Antibody Fv designs against a 4-oxalocrotonate tautomerase-like protein

Target, a 4-oxalocrotonate tautomerase-like domain-containing protein from Microbacteriaceae: MPLVNVKLFEHRLREDPELAKRLAVAIDEVVAEHCTAPGGKRPDTWVTVEGVPREQWTFNGETR

Starting Fv: VH: EVQLLESGPGLVKPSQTLSLTCTVSGGSVSEEFQYWSWIRQHPGKGLEWIGYIASTGNIYYNPSLKSRVAMSVDTSKNQFSLTLSSVTAADTAVYYCARLNLSRLEKEIWGQGTLVTVSS VL: DIQMTQSPSSLSASVGDRVTIACRASQSIYSYLNWYQQKPGKAPKLLIYAADLLGSGVPSRFSGSGSGTDFTLTISSVRPEDFATYFCQQTYNRIRTFGQGTKVDIK

This is the structural model for those sequences.
Amino acid sequence: MPLVNVKLFEHRLREDPELAKRLAVAIDEVVAEHCTAPGGKRPDTWVTVEGVPREQWTFNGETR
Amino acid sequence: EVQLLESGPGLVKPSQTLSLTCTVSGGSVSEEFQYWSWIRQHPGKGLEWIGYIASTGNIYYNPSLKSRVAMSVDTSKNQFSLTLSSVTAADTAVYYCARLNLSRLEKEIWGQGTLVTVSS
Amino acid sequence: DIQMTQSPSSLSASVGDRVTIACRASQSIYSYLNWYQQKPGKAPKLLIYAADLLGSGVPSRFSGSGSGTDFTLTISSVRPEDFATYFCQQTYNRIRTFGQGTKVDIK
Repeated sequence: MPLVNVKLFEHRLREDPELAKRLAVAIDEVVAEHCTAPGGKRPDTWVTVEGVPREQWTFNGETR
Repeated sequence: EVQLLESGPGLVKPSQTLSLTCTVSGGSVSEEFQYWSWIRQHPGKGLEWIGYIASTGNIYYNPSLKSRVAMSVDTSKNQFSLTLSSVTAADTAVYYCARLNLSRLEKEIWGQGTLVTVSS
Repeated sequence: DIQMTQSPSSLSASVGDRVTIACRASQSIYSYLNWYQQKPGKAPKLLIYAADLLGSGVPSRFSGSGSGTDFTLTISSVRPEDFATYFCQQTYNRIRTFGQGTKVDIK
């Protein structure tokens, strides 16, 4: 059972309320093609999309 | 801009093999995250999915047609193709080719469709 | 095999009417359900995917709902360009199965 977790800036989800579902559905389809359940079936897949506040990110130790 | 165009004979006799080719322009059959698909529509009836070749190389056929259908990709000609053997009048339809994008970042691209009539 | 049944097979509506079309799957397909619109002589156009997500450039008067086996396409206020045939399609089991279609005609 594949699990995919996506973290992105929280304001992205606030500015576009349907983004999390659109992104999760797109990832689900890519996983379905590259990952196969027994018998060649579509795998049961978890996809989570998580907004993280901008101040909780760093890149090479820098807040951006 | 990606465009798809179906080509092949418009008339096929019963028991023969129907062969169609979809030519891709403005893009490549080798692109990732695509399904290269064939769909048909019988006169005055609904749509029937025939099959697709995924960018991974996996091929999926409609089970009702699996024994008679074959699909392939020719990367040198930038084409993908359909054959349907042992045709009958029931195979008369408009045949569409299409590129379906897995990520939904790009629109579905459909050909204009080509009518194939199976008749004596 | 998964069978998709639409109802009604046809309907008549006036401009401004609310139209609903039903689609039923023979087994659970979760939310792996698309809706297509087709006008005479044209290729089908994707309206809704994943049961309720609008396709690119699709007007907001179109909406989808449902999960599992029962799904609905709704046109909140029909416009002249919406008179067409509508198809649902399941995409769950690596094959794609269309419903038989619903023709929406002007009253």

The site is a helical stretch of the target from K21 to H34, together with loop residues C35, T36, G40, R42 and D44. It mixes acidic side chains (D28, E29, E33), basic ones (K21, R22, R42) and small hydrophobic ones (V25, A26, V30). At the start, the antibody's heavy chain (HC) sits against V30 and E33, while its light chain (LC) covers K21, R22, V25, D28 and the loop around R42.

All structures here are modelled, and every binding outcome is a prediction drawn from them, not a measurement. Antibody residues carry an HC or LC label and are numbered sequentially along each chain, and unlabelled residues belong to the target. Each mutant is built on and compared with the template, the best design up to that point.

Mutant 1. Effect of HC F33Y with LC R94S on predicted target engagement: reduced relative to the template. In CDR-L3, LC R94 hydrogen-bonds to the backbone of A32, C35, G40 and K41, and the much shorter serine makes no steady contact. In CDR-H1, HC F33 rests on V30, whereas the tyrosine only grazes H34. Both positions lose contacts, so this mutant alone cannot apportion the loss.

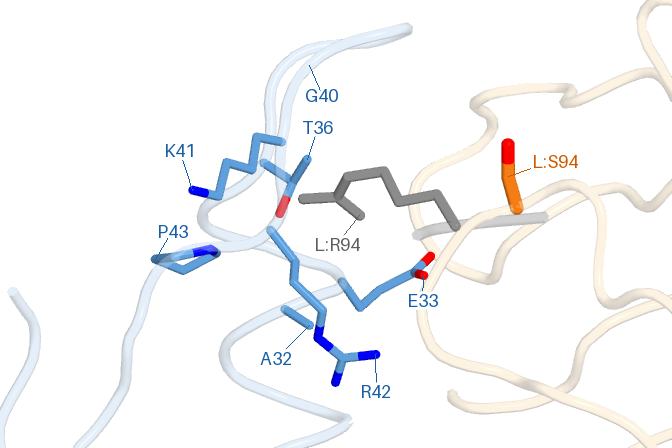
LC R94S near target A32, E33, T36 and G40 to P43, with the old side chain in gray, the new one in orange and target residues in blue. Each close-up shows one of several predicted models, with close polar atoms joined by dashes; only those that persist from model to model count as bonds in the text.

Mutant 2. Binding is examined for LC R94L alone, and the predicted result is a loss relative to the template. Leucine lies against T36 but has no side-chain donors to replace the arginine's backbone hydrogen bonds. Several CDR-H2 hydrogen bonds to E33 also go, although HC S55 picks up that residue. The target's loop appears to need a long hydrogen-bond donor more than hydrophobic bulk.

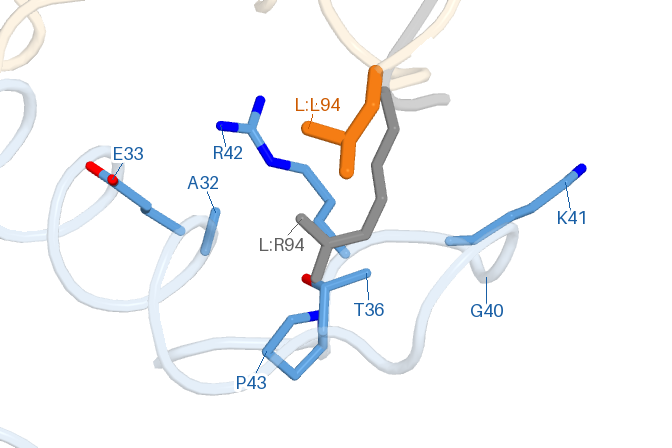
LC R94L near target A32, E33, T36 and G40 to P43.

Mutant 3. The likely effect of HC F33Y alone is that predicted binding gets neither stronger nor weaker. Tyrosine sits on V30 as phenylalanine does, and its hydroxyl finds no target partner. Either ring seems to serve, which points to LC R94S as the costly edit in mutant 1. The template keeps HC F33.

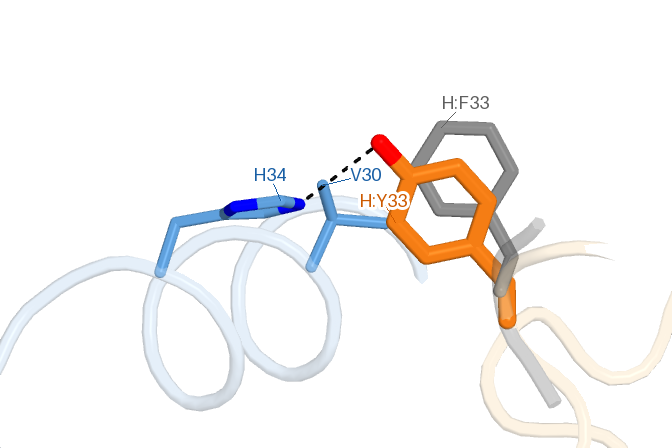
HC F33Y beside target V30 and H34.

Mutant 4. Adding HC L102Y, HC S103F, LC L53D and LC Y92S should make predicted binding weaker. CDR-H3 gains contacts: HC Y102 extends the leucine's packing on E33 to V30 and H34, with a hydrogen bond to H34, and HC F103 settles on V30. However, LC D53 trades packing on K21, R22 and V25 for a salt bridge to K21, and LC S92 gives up the tyrosine's hold on R42. The light-chain losses may outweigh the gains, but no edit is isolated.

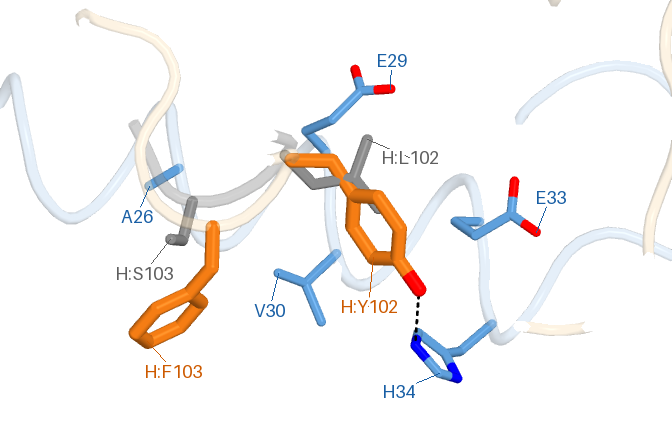
HC L102Y and HC S103F with target A26, E29, V30, E33 and H34.

Mutant 5. Effect of HC T56H with HC S103L on predicted target engagement: improved relative to the template. In CDR-H2, histidine keeps the threonine's contacts with E33, and its ring also reaches H34. HC L103 only brushes A26 and V30, but nearby HC L105 now packs against V25 and E29. Fuller coverage of the helix is a plausible reason, and either edit could be responsible. Both enter the template.

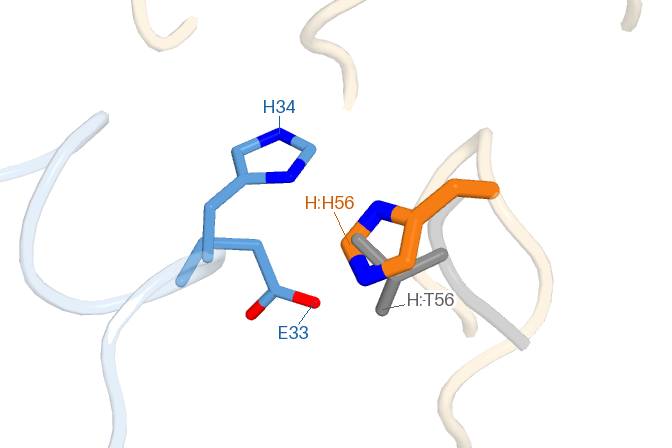
HC T56H beside target E33 and H34.

Mutant 6. Binding is examined for HC Y35R, and the predicted result is a gain over the template. The CDR-H1 tyrosine hydrogen-bonds to E33, whereas arginine forms salt bridges with both E29 and E33. These glutamates lie one helical turn apart, so a long, positive side chain can span them, which probably explains the gain. Around E33, HC Y52 comes into contact as HC N58 and HC Y60 lose their hydrogen bonds. HC R35 is carried forward.

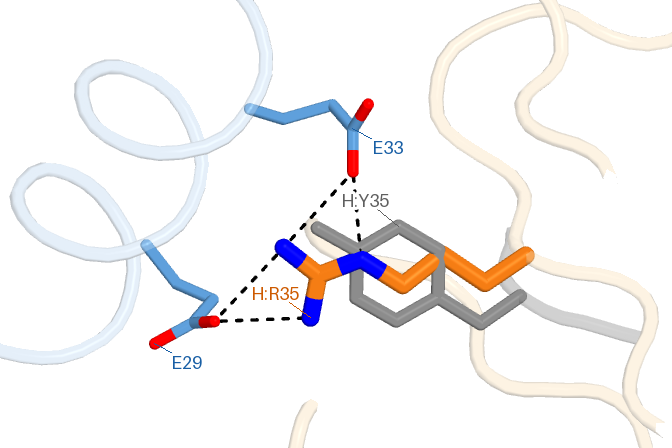
HC Y35R with target E29 and E33.

Mutant 7. The likely effect of HC Y52L, LC Y30I, LC T91D and LC Y92V is that predicted binding gets much weaker. HC L52 loses the tyrosine's hydrogen bond and packing with E33, and LC I30 drops a marginal contact with D44. LC D91 and LC V92 bond to R42 through their backbones, but the aspartate makes no salt bridge and the valine does not replace the ring's packing. Losing aromatic contacts on both chains may be the cause.

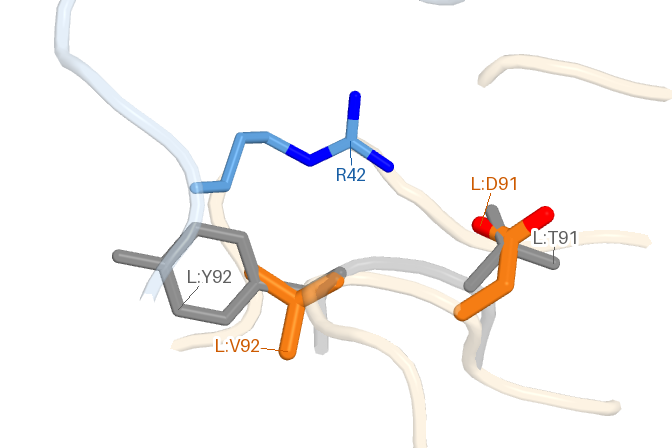
LC T91D and LC Y92V beside target R42.

Mutant 8. Adding LC R96I should make predicted binding weaker. In the current template, this CDR-L3 arginine forms a salt bridge with E29, while isoleucine makes no steady contact. LC R94 also loses its bonds to E33, though it gains one to T36. The result suggests that the acidic face of the helix benefits from positive charge on the light chain too.

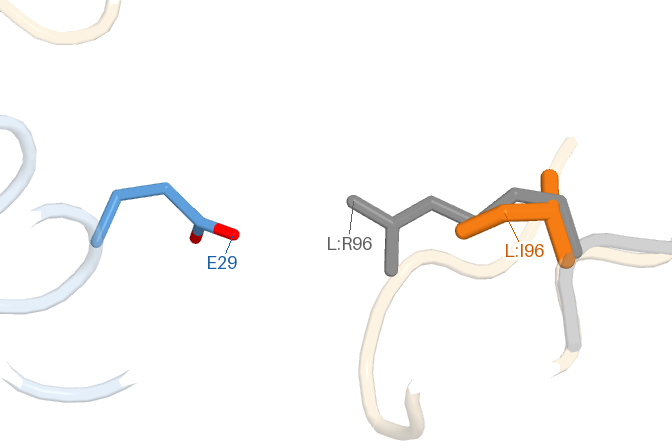
LC R96I near target E29.

Mutant 9. Effect of HC R35Y, HC H56T, HC L103S and LC D52S on predicted target engagement: greatly reduced relative to the template. The heavy-chain edits restore the starting residues, giving up the HC R35 salt bridges and the HC H56 packing on H34. In CDR-L2, serine replaces the aspartate's salt bridge to K21 with a hydrogen bond. Undoing earlier gains could account for much of the drop, so the cost of LC D52S is unknown.

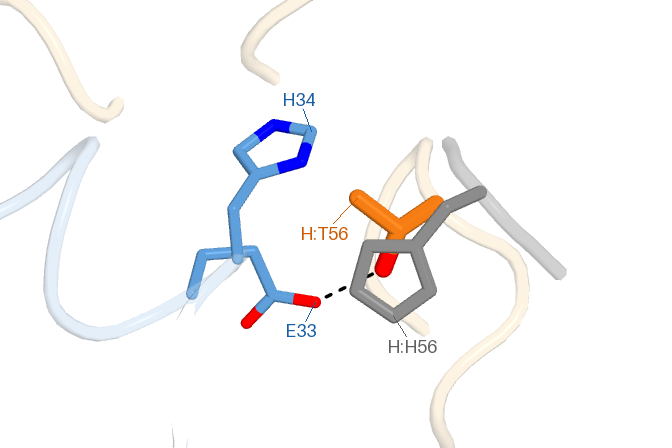
HC H56T beside target E33 and H34.

Mutant 10. Binding is examined for HC L102R, and the predicted result is a large loss relative to the template. The CDR-H3 leucine packs on V30 and E33. Arginine keeps the E33 contact and forms a salt bridge with E29, but HC R35 loses its own bridge to E29, and both HC R102 and HC F33 are off V30. The new charge seems to compete for a glutamate that is already paired, while uncovering a hydrophobic patch.

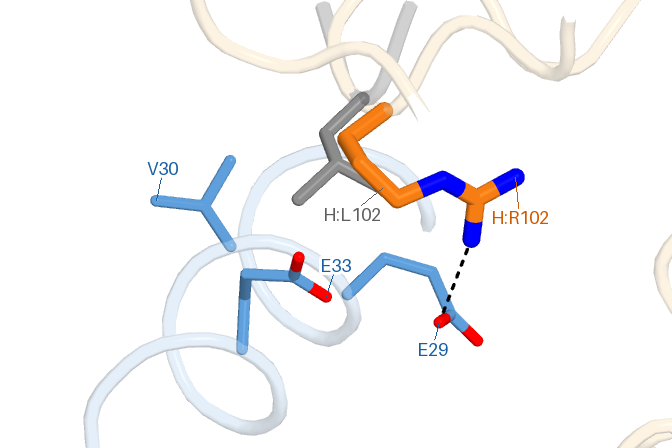
HC L102R with target E29, V30 and E33.

Mutant 11. The likely effect of LC A50W is that predicted binding gets weaker. The CDR-L2 alanine sits against V25, and tryptophan keeps that contact and adds packing on D28. The contacts do not explain the loss. The large ring may fit poorly or shield the D28 carboxylate from water.

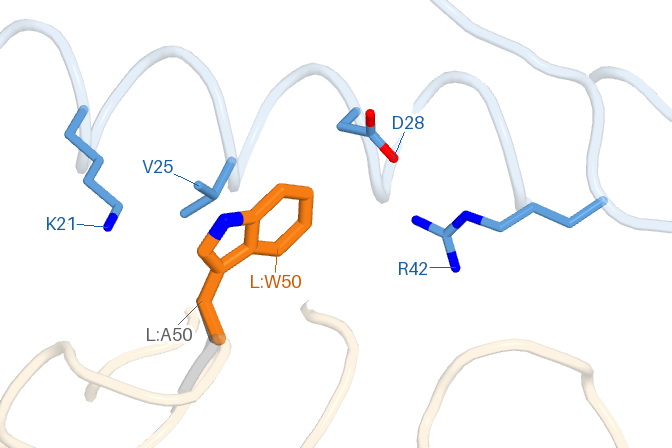
LC A50W among target K21, V25, D28 and R42.

Mutant 12. Adding HC Y60H should make predicted binding about the same. By now this CDR-H2 tyrosine only skims E33, and histidine has no steady contact. HC H56 and LC R94 lose some bonds to E33 without evident cost. The position appears peripheral, and the template is unchanged.

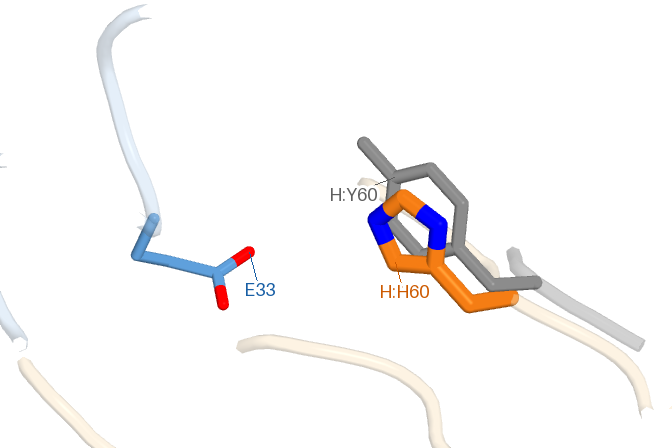
HC Y60H near target E33.

Mutant 13. Effect of LC Y92Q on predicted target engagement: comparable to the template. The tyrosine packs along R42, while glutamine makes only a glancing contact. That packing seems dispensable, which makes its loss a less likely explanation for mutants 4 and 7. The template keeps LC Y92.

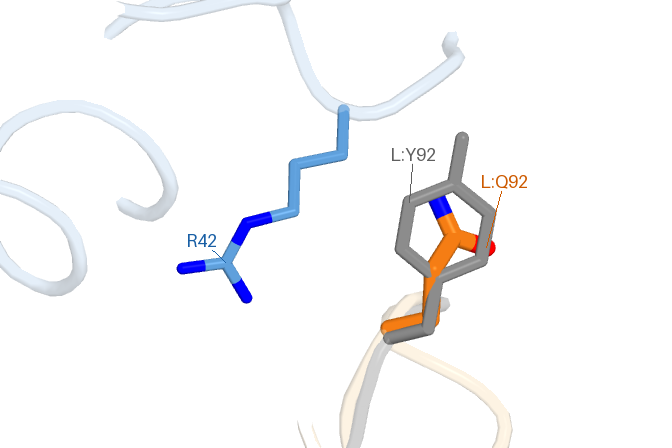
LC Y92Q beside target R42.

Mutant 14. Binding is examined for HC A54L, HC L103T, LC Y32I and LC T91E, and the predicted result is a large loss relative to the template. The model cannot place this mutant on the target reliably, so its contacts cannot be read. In the template, HC A54 and HC L103 touch the helix lightly, and LC T91 bonds to R42 through its backbone. LC Y32, in CDR-L1, packs against and hydrogen-bonds to both D28 and R42. Its removal is a reasonable suspect, though any of the edits could contribute.

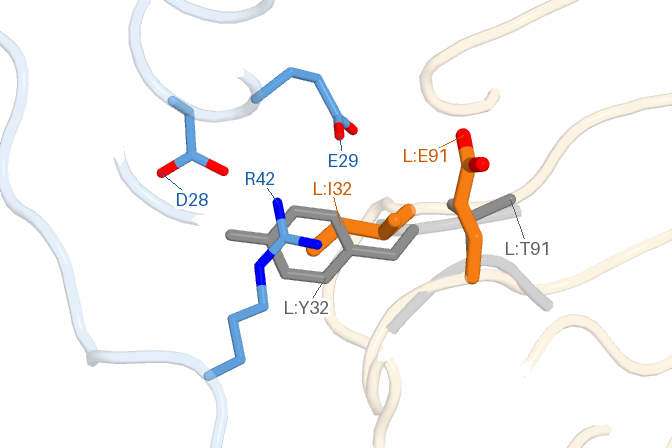
LC Y32I and LC T91E with target D28, E29 and R42.

Mutant 15. The likely effect of HC W36Y, HC N58R, HC Y60Q and HC L103F is that predicted binding gets stronger. Where asparagine has no steady contact, HC R58 forms a salt bridge with E33 and a hydrogen bond to its backbone. HC F103 packs on V30, which leucine only brushes. HC Y36 and HC Q60 make no steady target contact. The added charge pair and hydrophobic cover are the likeliest contributors, but neither is tested alone. All four edits enter the template.

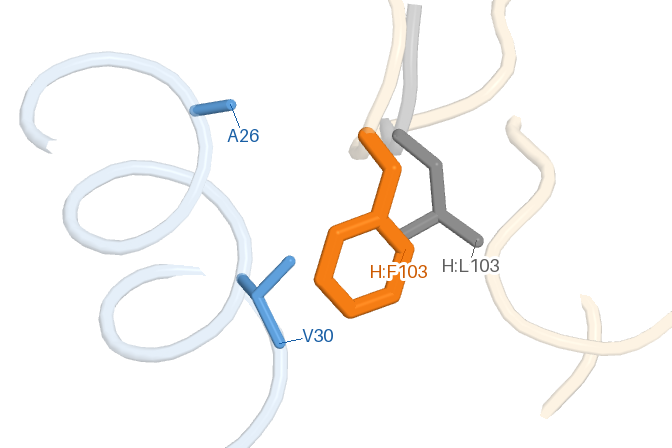
HC L103F beside target A26 and V30.

Mutant 16. Adding HC R35Y should make predicted binding much weaker. Tyrosine still reaches E29 and E33, but with neutral hydrogen bonds in place of salt bridges. Together with mutant 6, this suggests that the charge itself matters here, even with HC R58 also paired to E33.

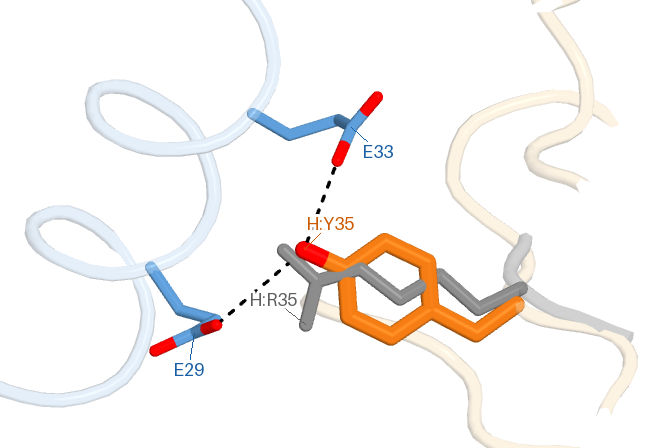
HC R35Y with target E29 and E33.

Mutant 17. Effect of HC A54G on predicted target engagement: reduced relative to the template. The alanine methyl now packs against E33, and glycine hardly reaches it. HC Y52 also loses its contacts with E33, and HC H56 loses its bond to that residue's backbone. Glycine may loosen CDR-H2 as well as leaving a small gap.

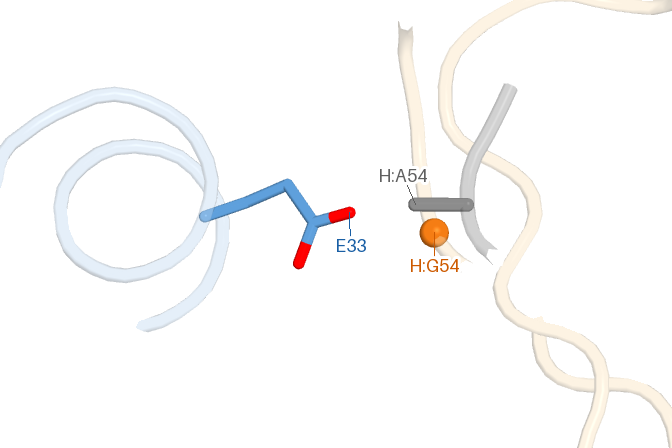
HC A54G beside target E33.

Mutant 18. Binding is examined for HC L102A with LC Y32Q, and the predicted result is a large loss relative to the template. Alanine is too short to maintain the leucine's packing on V30 and E33. Glutamine keeps a hydrogen bond to D28 but loses the ring's packing there and all contact with R42. Both edits thin the interface, and their shares cannot be separated.

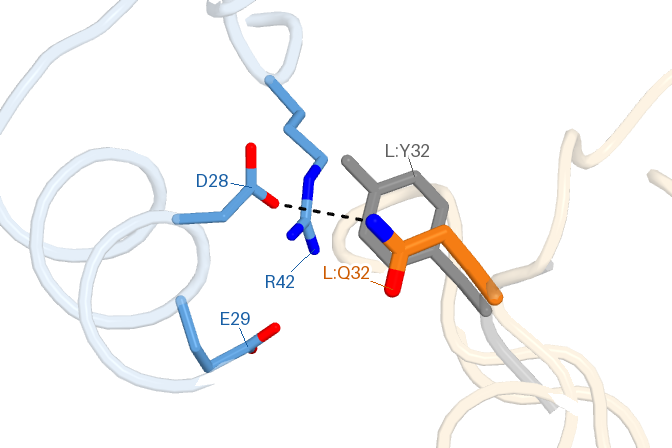
LC Y32Q with target D28, E29 and R42.

The best design overall is mutant 15, which carries HC Y35R, W36Y, T56H, N58R, Y60Q and S103F with the light chain unchanged. It is predicted to bind far better than the starting Fv, and its interface is modelled with confidence.

Final Fv: VH: EVQLLESGPGLVKPSQTLSLTCTVSGGSVSEEFQRYSWIRQHPGKGLEWIGYIASHGRIQYNPSLKSRVAMSVDTSKNQFSLTLSSVTAADTAVYYCARLNLFRLEKEIWGQGTLVTVSS VL: DIQMTQSPSSLSASVGDRVTIACRASQSIYSYLNWYQQKPGKAPKLLIYAADLLGSGVPSRFSGSGSGTDFTLTISSVRPEDFATYFCQQTYNRIRTFGQGTKVDIK

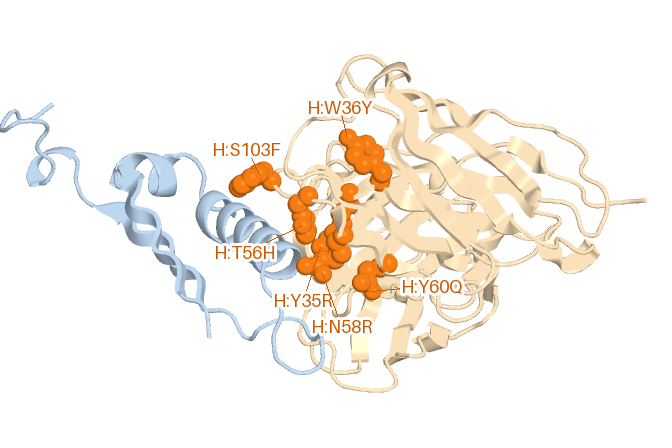
The final complex, with the target in pale blue, the binder in pale orange and side chains that differ from the start as orange spheres.

The predictions favor a binder that meets E29 and E33 with well-placed positive charge. The clearest case is HC R35, which spans both, supported by LC R96 at E29 and probably HC R58 at E33. They also favor a long donor at LC R94 for the backbone where the helix runs into the loop, and the small HC A54 against E33, flanked by the rings of HC Y52 and HC H56.

Hydrophobic cover on V30 is also favored, from HC L102 and aromatic side chains at HC 33 and HC 103. The best design keeps small LC A50 against V25, LC D52 paired with K21, and LC Y32 across D28 and R42, although the last two are only changed in combination with other edits. HC 60 and LC 92 tolerate the single substitutions tried. The predictions argue against neutral replacements for HC R35, LC R94 or LC R96, a competing arginine at HC 102, tryptophan at LC 50 and glycine at HC 54.